Q: A tyrosine lies at the heart of this site, where hydrophobic packing meets hydrogen bonding. It belongs to the target, a YwqK family antitoxin from a Morganella morganii toxin-antitoxin system.

The target sequence is: MSSGPEISLKNFQSMEGTELQVPPVPAGTKDGEYLRHYNDGTIRFKSRVKNGCYDRYIYAYYGGGRPQMTMPLKNCKVNGVVKNYLQNGNLKSEITVRDGRLYGPFKYYHDSASNGVYIQGTMENGAFTGTVKQFDTAGKLVSEGKVTNGRMQILK

The starting minibinder, 66 residues long, is: MELKEFKKHFEEQKKLIKELKKEKSIIGKFKILFKINQTEINKLFLDPNDYEKSSKELKEFLKELK

Computed backbone of the complex, before any changes:
Amino acid sequence: MSSGPEISLKNFQSMEGTELQVPPVPAGTKDGEYLRHYNDGTIRFKSRVKNGCYDRYIYAYYGGGRPQMTMPLKNCKVNGVVKNYLQNGNLKSEITVRDGRLYGPFKYYHDSASNGVYIQGTMENGAFTGTVKQFDTAGKLVSEGKVTNGRMQILK
Amino acid sequence: MELKEFKKHFEEQKKLIKELKKEKSIIGKFKILFKINQTEINKLFLDPNDYEKSSKELKEFLKELK
């Protein structure tokens, strides 16, 4: 039994732009460890280069050494959980990527003292699957949609 | 050219943040948040604080932002 209005899911099922792009390695970069630094000499960006692309990981840091981004790589594409951080060390987002595309769980967090979840859900085959939830800064559920067969039913 | 690309992503991110504040649908919010993720990545590779890659023009632009 439907508990709310259904909306057209054509645009949701065929979401374009679910691929996460990695900028290219600078021309002439040799294979091996790849480091970039802040002006004070501390590490800004750490990766490896193999066969002309970034290999296995990209780690980026804020000044002061706290993580800014961790990005797993496979076959020159994002593959795994990408984490982005606020400068205070709290998570900003966690998104799951397979072969360069969103595939799996995702979470975005409030930029607030509580650092609670703002929006979470799951992607498969370029579409939302299961339940997508939105919370306010107090952790209260304020919106929820269920996706079945490419259709989203708003539950709240 | 480097500064031009950085400014492009910087301005796009500002626009997306404004759009996020206005967006009411949960799907629309997600689409905007994902685009912001991409702008963060693009800016990361052009970060003006990178000693080896900072151009004179990019450093000057950053001074103007303060």

How do they fit together?

A: Every structure and effect here is a prediction, with no binding measurements behind it. The binder's second helix lies across the target's strands, with Phe30, Leu33 and Asn37 meeting that tyrosine, Tyr108. Binder Ile26 and Ile27 hold one end, and Ile41, Leu44 and Phe45 the other. Each round edits the incumbent, the best binder so far, and is judged against it.

Q: What does F30N+Q38R+E52D do in round 1?

A: Binder Phe30 nestles among target Met15, Leu102, Phe106, Tyr108, Met123 and Phe128. Gln38 hydrogen-bonds to the target's Gln21 backbone, and Glu52 has no steady partner. Predicted affinity falls. Asn30 keeps only Phe106 and Phe128, Arg38 switches to the target's Gly17 backbone, and Asp52 meets target Tyr38. An underfilled hydrophobic pocket is a likely cause.

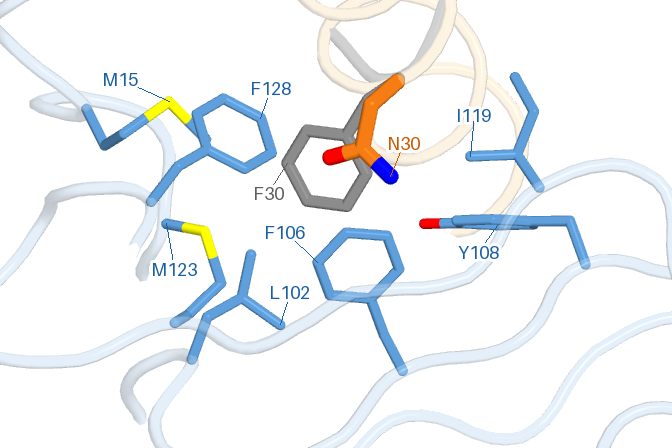
F30N is shown near target Phe106, Tyr108 and Phe128, with the old side chain gray, the new one orange and target residues blue. Here and below, any dashes link polar atoms that lie close in one sampled model; the text follows the consensus of the predictions, so the two can differ.

Q: And F30L+K31V+L33Y in round 2?

A: Besides Phe30, this replaces Lys31, which touches target Met15, and Leu33, which rests on target Tyr108 and Tyr118. Predicted affinity is far lower. Leu30 misses target Leu102 and Met123, Val31 meets target Phe12, and Tyr33 keeps leucine's partners. Hydrophobicity alone may not suffice at position 30, though any of the edits could contribute.

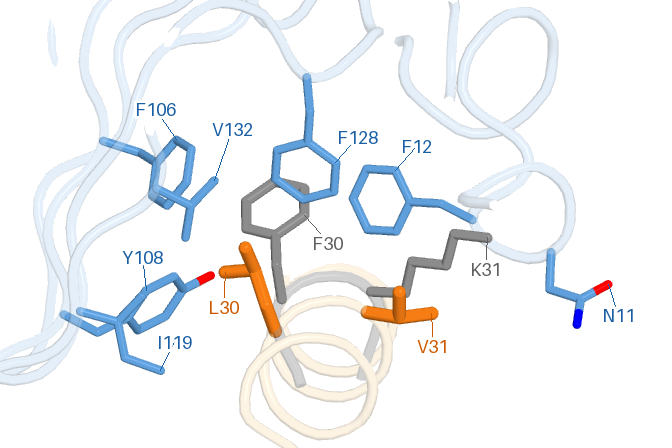
F30L and K31V appear with target Phe12, Phe106, Tyr108 and Phe128.

Q: How does round 3, F30S+L33M+Y51S, fare?

A: Binder Phe30 and Leu33 share target Tyr108, while Tyr51 grazes target Tyr38. The design ranks lower. Met33 preserves leucine's contacts, Ser51 has no steady partner, and Ser30 reaches only target Phe106 and Phe128, again suggesting that the pocket needs a ring.

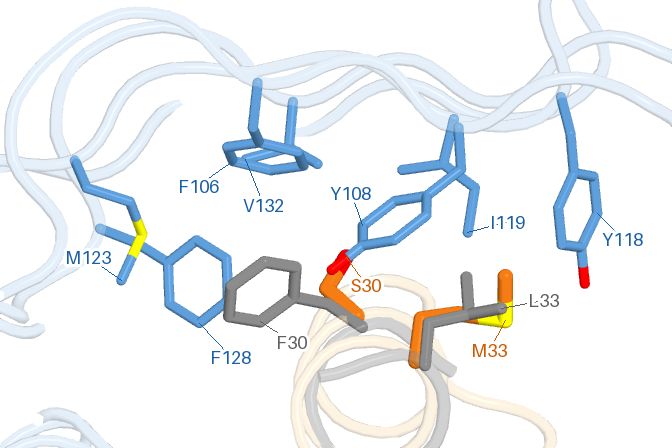
F30S and L33M appear with target Phe106, Tyr108, Tyr118 and Phe128.

Q: Round 4 is E23S+F34Y. What happens?

A: Binder Glu23 makes no lasting contact, while Phe34 lies against the target's Gly17 to Leu20 loop, Ile95 and Leu102. Predicted affinity is about the same, so the incumbent stays. Tyr34 retains Thr18, Leu20 and Leu102 and hydrogen-bonds to the Thr18 backbone. This spot apparently tolerates a polar tip on the ring.

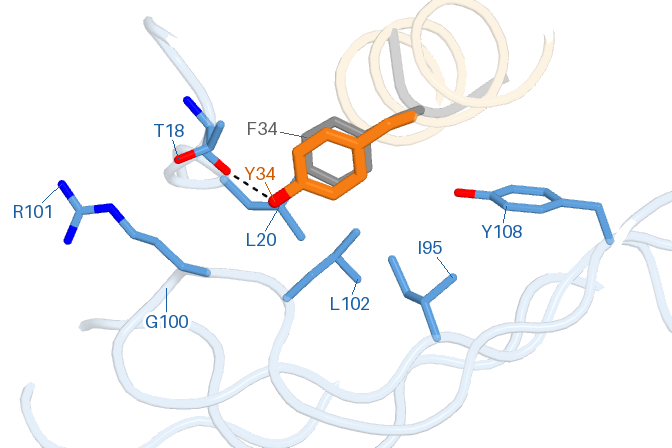
F34Y is shown beside target Thr18, Leu20 and Leu102.

Q: What about I27L+L33F+Q38N in round 5?

A: Binder Ile27 sits against target Phe12, Phe128 and Met152, Leu33 against the target's tyrosines, and Gln38 against its Gln21. Predicted affinity decreases sharply. The binder cannot be placed reliably, so there are no contacts to explain why.

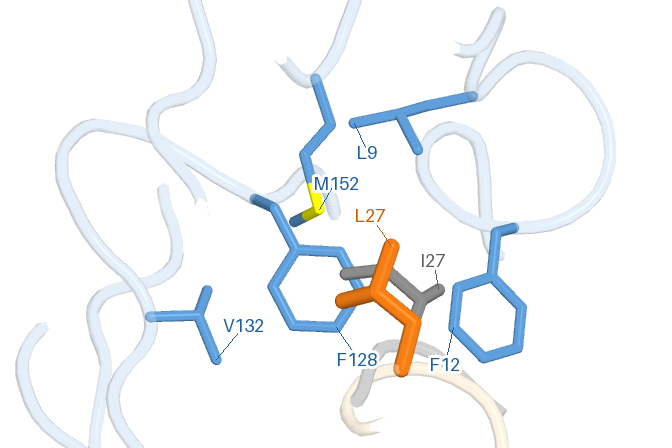
I27L is shown with target Phe12, Phe128 and Met152.

Q: And round 6, F34H+Q38G?

A: Both old residues engage the target loop running from Gly17 to Gln21. Predicted affinity is lower. His34 hydrogen-bonds to the Gly17 and Thr18 backbone, but Gly38 loses touch, and binder Asn37 trades its bonds to target Ser93 and Tyr108 for Asn84. The new bonds seemingly fail to repay those losses.

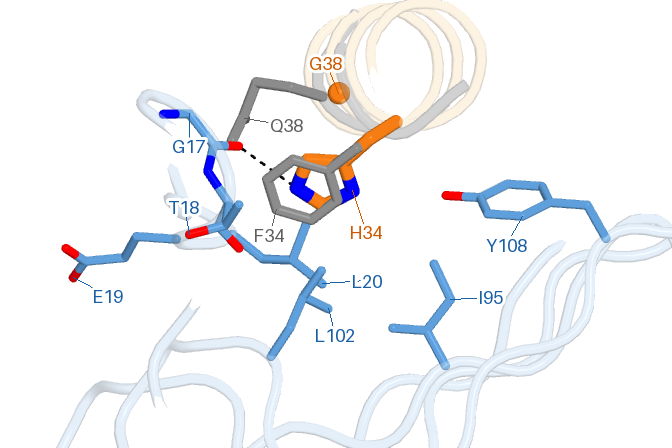
F34H and Q38G appear with target Gly17, Thr18 and Leu20.

Q: Where does I27K+Q38D+N49D land in round 7?

A: Ile27 occupies the hydrophobic patch around target Phe128, Gln38 holds the target loop, and Asn49 brushes target Asn39. The variant ranks far lower and has no dependable placement. Burying lysine's charge could be costly, but that is conjecture.

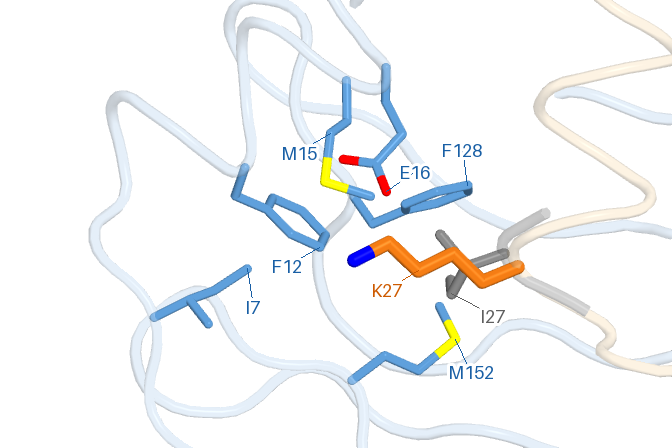
I27K is drawn with target Phe12, Phe128 and Met152.

Q: What comes of I27V+F34R in round 8?

A: Ile27 starts in that same patch, and Phe34 between the target loop and Leu102. Predicted affinity is essentially unchanged, and neither edit is kept. Val27 retains isoleucine's partners. Arg34 touches target Leu102 and hydrogen-bonds to the backbone of Gly17 and Glu19, so its long chain and flat tip may stand in for a ring.

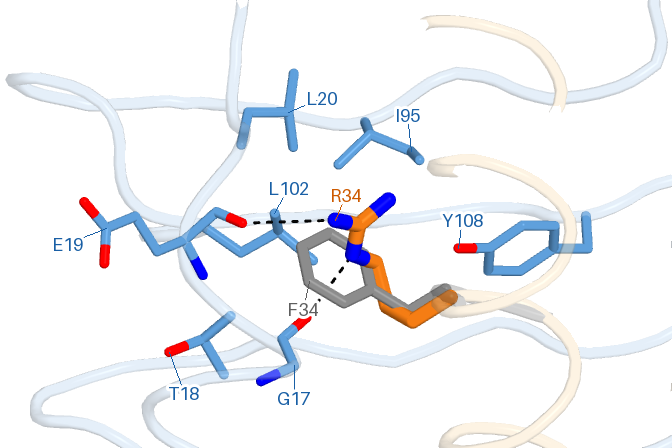
F34R is shown beside target Gly17, Glu19 and Leu102.

Q: Round 9 brings L20Y+F34L+K53R. With what result?

A: Binder Leu20 skims target Tyr118, Phe34 spans the target loop and Leu102, and Lys53 has no regular partner. Predicted affinity falls steeply. Tyr20 gains a hydrogen bond to Tyr118 and Arg53 stays free, but Leu34 keeps only Leu102. Losing the loop plausibly contributes.

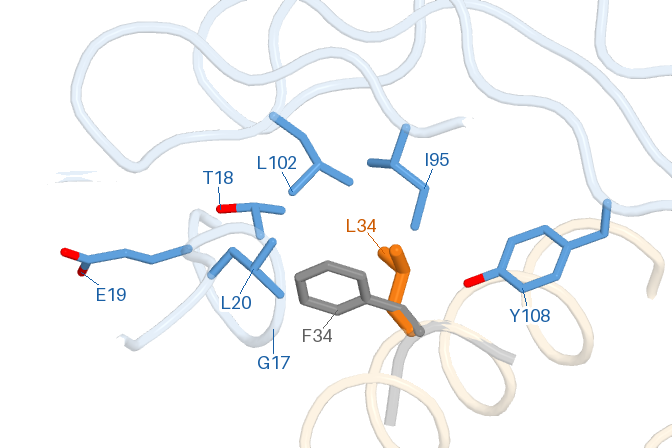
F34L is drawn with target Thr18, Leu20, Ile95 and Leu102.

Q: And L20V+F34V+I41E in round 10?

A: Binder Leu20 and Phe34 start as before, and Ile41 rests on target Leu20, Pro23, Met69 and Met71. Predicted affinity is much lower, with no trustworthy arrangement to inspect. A carboxylate among those nonpolar groups is one suspect, and the short valine at 34 another.

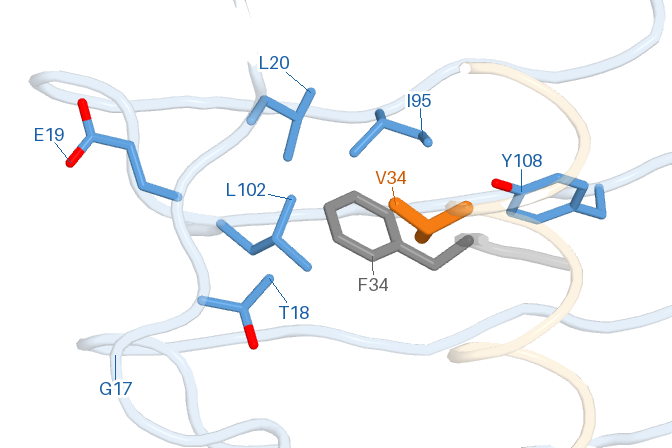
F34V is shown with target Thr18, Leu20 and Leu102.

Q: What does round 11, I26V+L33Y+L44Y, give?

A: Ile26 contacts target Ile119 and Val132 through Gln134, Leu33 the target's tyrosines, and Leu44 target Phe45, Ala60 and Met69. This design ranks far lower. Its position is uncertain, so crowding by the larger rings is only a guess.

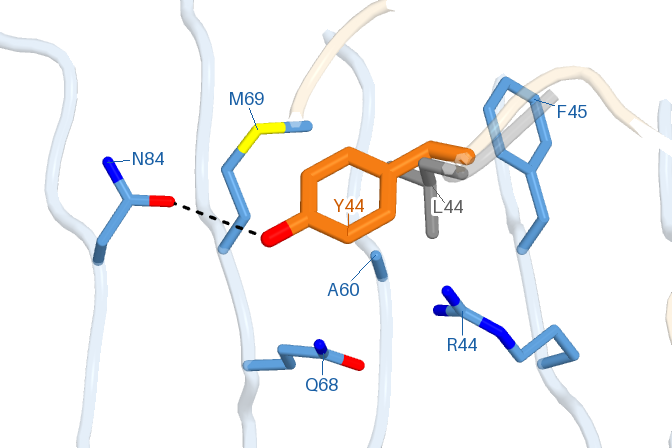
L44Y appears with target Phe45, Ala60 and Met69.

Q: How about I26K+I27L in round 12?

A: These isoleucines cover the target surface around Val132 and Phe128. Predicted affinity decreases greatly, and no clear binding mode emerges. Both edits remove beta branching, which this end of the interface may prefer, although round 11 shows that keeping it is no guarantee.

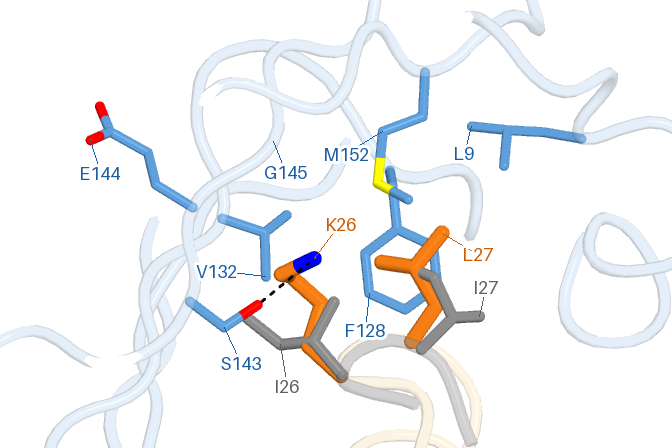
I26K and I27L appear with target Phe128, Val132 and Met152.

Q: What happens with E23S+K29L+N37Q in round 13?

A: Glu23 has no steady partner, Lys29 leans on target Ile119 and Gln134, and Asn37 hydrogen-bonds to target Ser93 and Tyr108. Predicted affinity rises, and all three edits enter the new incumbent. Leu29 adds target Tyr118 to lysine's contacts, Gln37 rests on target Ile95, and Ser23 stays free. Better nonpolar packing is a reasonable explanation, though no edit is isolated.

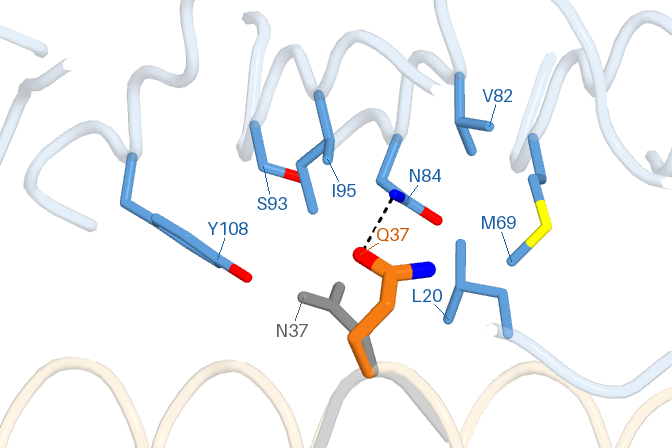
N37Q is shown among target Asn84, Ser93, Ile95 and Tyr108.

Q: On that background, what does F34L+N42A+E52D do in round 14?

A: Phe34 now touches target Thr18, Leu20 and Leu102. Asn42 grazes target Gln21 and Pro23, and Glu52 target Tyr38. Predicted affinity falls. Leu34 exchanges target Leu20 for Gly17, Ala42 still brushes Pro23, and Asp52 has no lasting contact. As in round 9, leucine may fill the ring's space poorly.

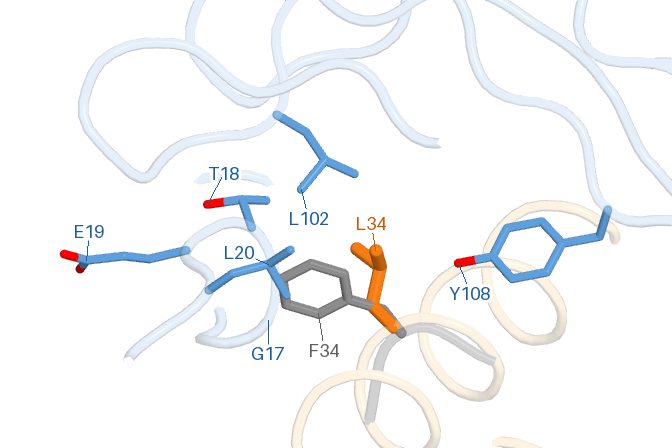
F34L appears beside target Gly17, Thr18, Leu20 and Leu102.

Q: And round 15, L29M+Y51E?

A: Leu29 lies on target Tyr118, Ile119 and Gln134. In this incumbent, Tyr51 rests against target Tyr38 and Arg44 and hydrogen-bonds to Gln68. The result ranks far lower. The binder shifts, leaving Met29 on target Val132 and Glu51 without a partner. Loosening two separate holds may explain the movement.

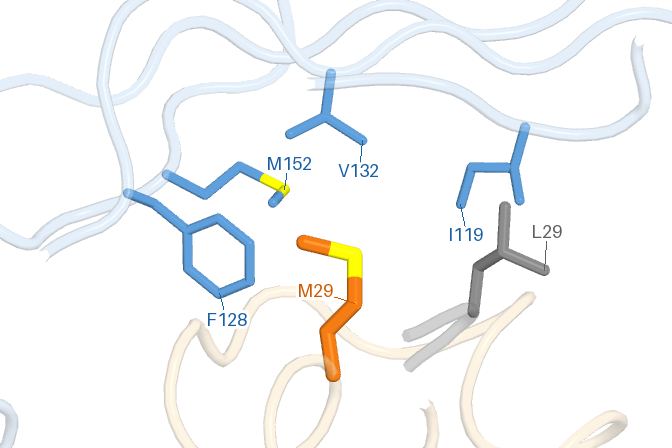
L29M is shown near target Ile119 and Val132, with the old binder laid onto the new pose.

Q: What follows from F34E+L46F in round 16?

A: Phe34 covers target Thr18, Leu20 and Leu102, while Leu46 makes backbone hydrogen bonds to target Arg36 and Arg44. Predicted affinity is far lower, and the binder moves again. Glu34 hydrogen-bonds to Thr18 but leaves both leucines, and Phe46 keeps only the Arg44 bond. Lost packing and lost backbone bonding could both matter.

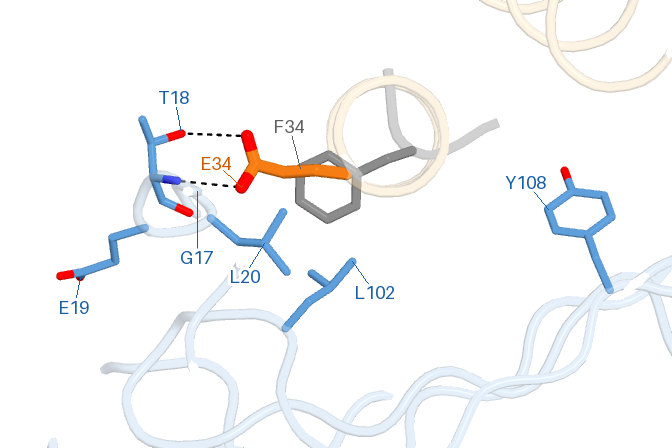
F34E is drawn with target Gly17, Thr18, Leu20 and Leu102.

Q: How does L29E+N49Y do in round 17?

A: Leu29 sits on the patch around target Ile119, and Asn49 now hydrogen-bonds to target Asn39. Predicted affinity decreases sharply. Glu29 hydrogen-bonds to target Tyr118 and Gln134 in place of packing, Tyr49 finds no partner, and binder Glu40 loses its salt bridge to target Lys92. The new bonds probably cannot offset stripping water from a carboxylate.

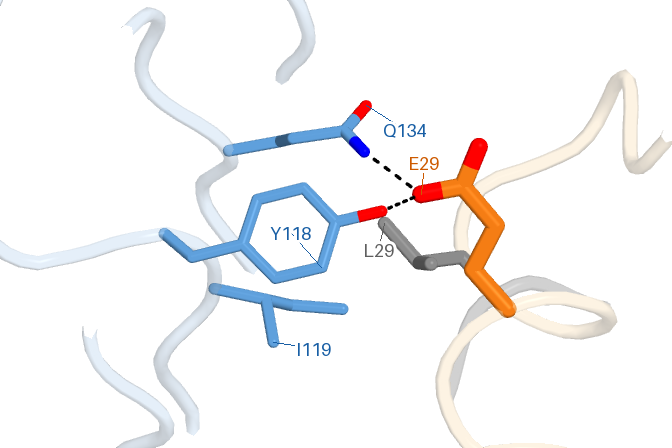
L29E is shown beside target Tyr118, Ile119 and Gln134.

Q: And S23E+F34K+Q37E in round 18?

A: Ser23 is free, Phe34 meets the target loop and Leu102, and Gln37 touches target Ile95. The design ranks lower. Glu23 stays free, Lys34 bonds to the target's Glu19 backbone while keeping Leu20 and Leu102, and Glu37 hydrogen-bonds to target Asn84, Ser93 and Tyr108. These contacts do not explain the drop, though partly buried charges might.

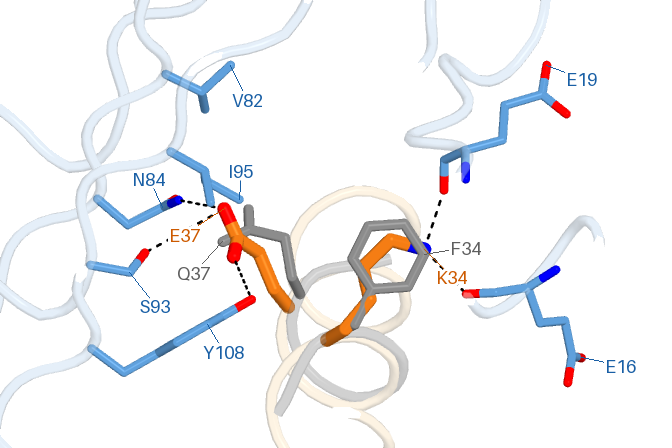
F34K and Q37E appear with target Glu19, Asn84, Ser93 and Tyr108.

Q: What about K31F+D47E in round 19?

A: Lys31 lies against target Phe12 and Met15, and Asp47 forms a salt bridge with target Arg36. Predicted affinity increases, and both edits are kept. Phe31 reaches target Phe12, Glu16, Thr18 and Phe128, while Glu47 preserves the bridge. Added aromatic packing may help, but its effect cannot be separated from that of the longer acid.

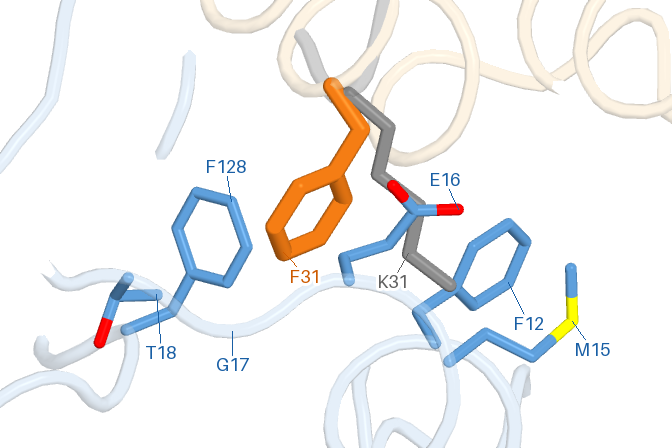
K31F is shown among target Phe12, Glu16, Thr18 and Phe128.

Q: Which design is best overall?

A: The round 19 incumbent, carrying E23S+K29L+K31F+N37Q+D47E. Its predicted affinity is far higher than the starting design's, and its interface is modelled with confidence.

Its sequence is: MELKEFKKHFEEQKKLIKELKKSKSIIGLFFILFKIQQTEINKLFLEPNDYEKSSKELKEFLKELK

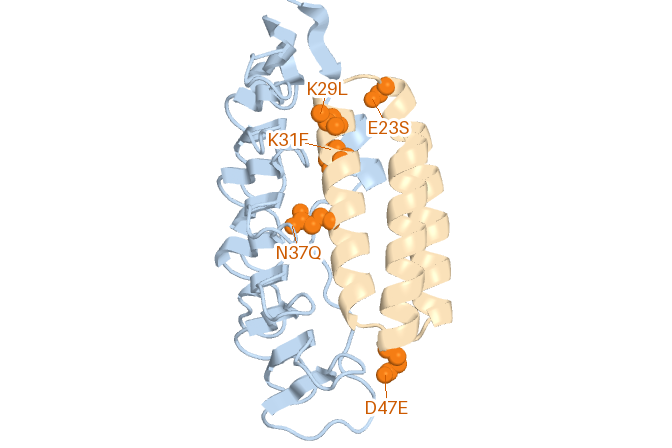
The whole final complex shows the target in pale blue and the binder in pale orange, with side chains that differ from the start as orange spheres.

Q: So what does this target want from a binder?

A: The predictions favor a helix with a long hydrophobic face, although grouped edits make each preference an inference. On the binder, that means isoleucine at 26, isoleucine or valine at 27, leucine at 29 and 33, and phenylalanine at 30 and 31. Position 34 suits a large side chain with a flat group: phenylalanine, tyrosine or arginine. Binder Ile41, Leu44 and Phe45 extend the face, though Phe45 is never varied.

Polar contacts line it. In the final model, binder Gln37 hydrogen-bonds to target Asn84, Ser93 and Tyr108, and Gln38 to the target's Gln21 backbone. Binder Glu40 and Glu47 pair with target Lys92 and Arg36, while Asn49 and Tyr51 bond to target Asn39 and Gln68.

The predictions disfavor designs that shrink Phe30, put smaller residues or lysine at 34, or place lysine at 26 or 27 or glutamate at 29 or 41. Be wary of trading packing for hydrogen bonds, since several designs that gain such bonds still rank lower.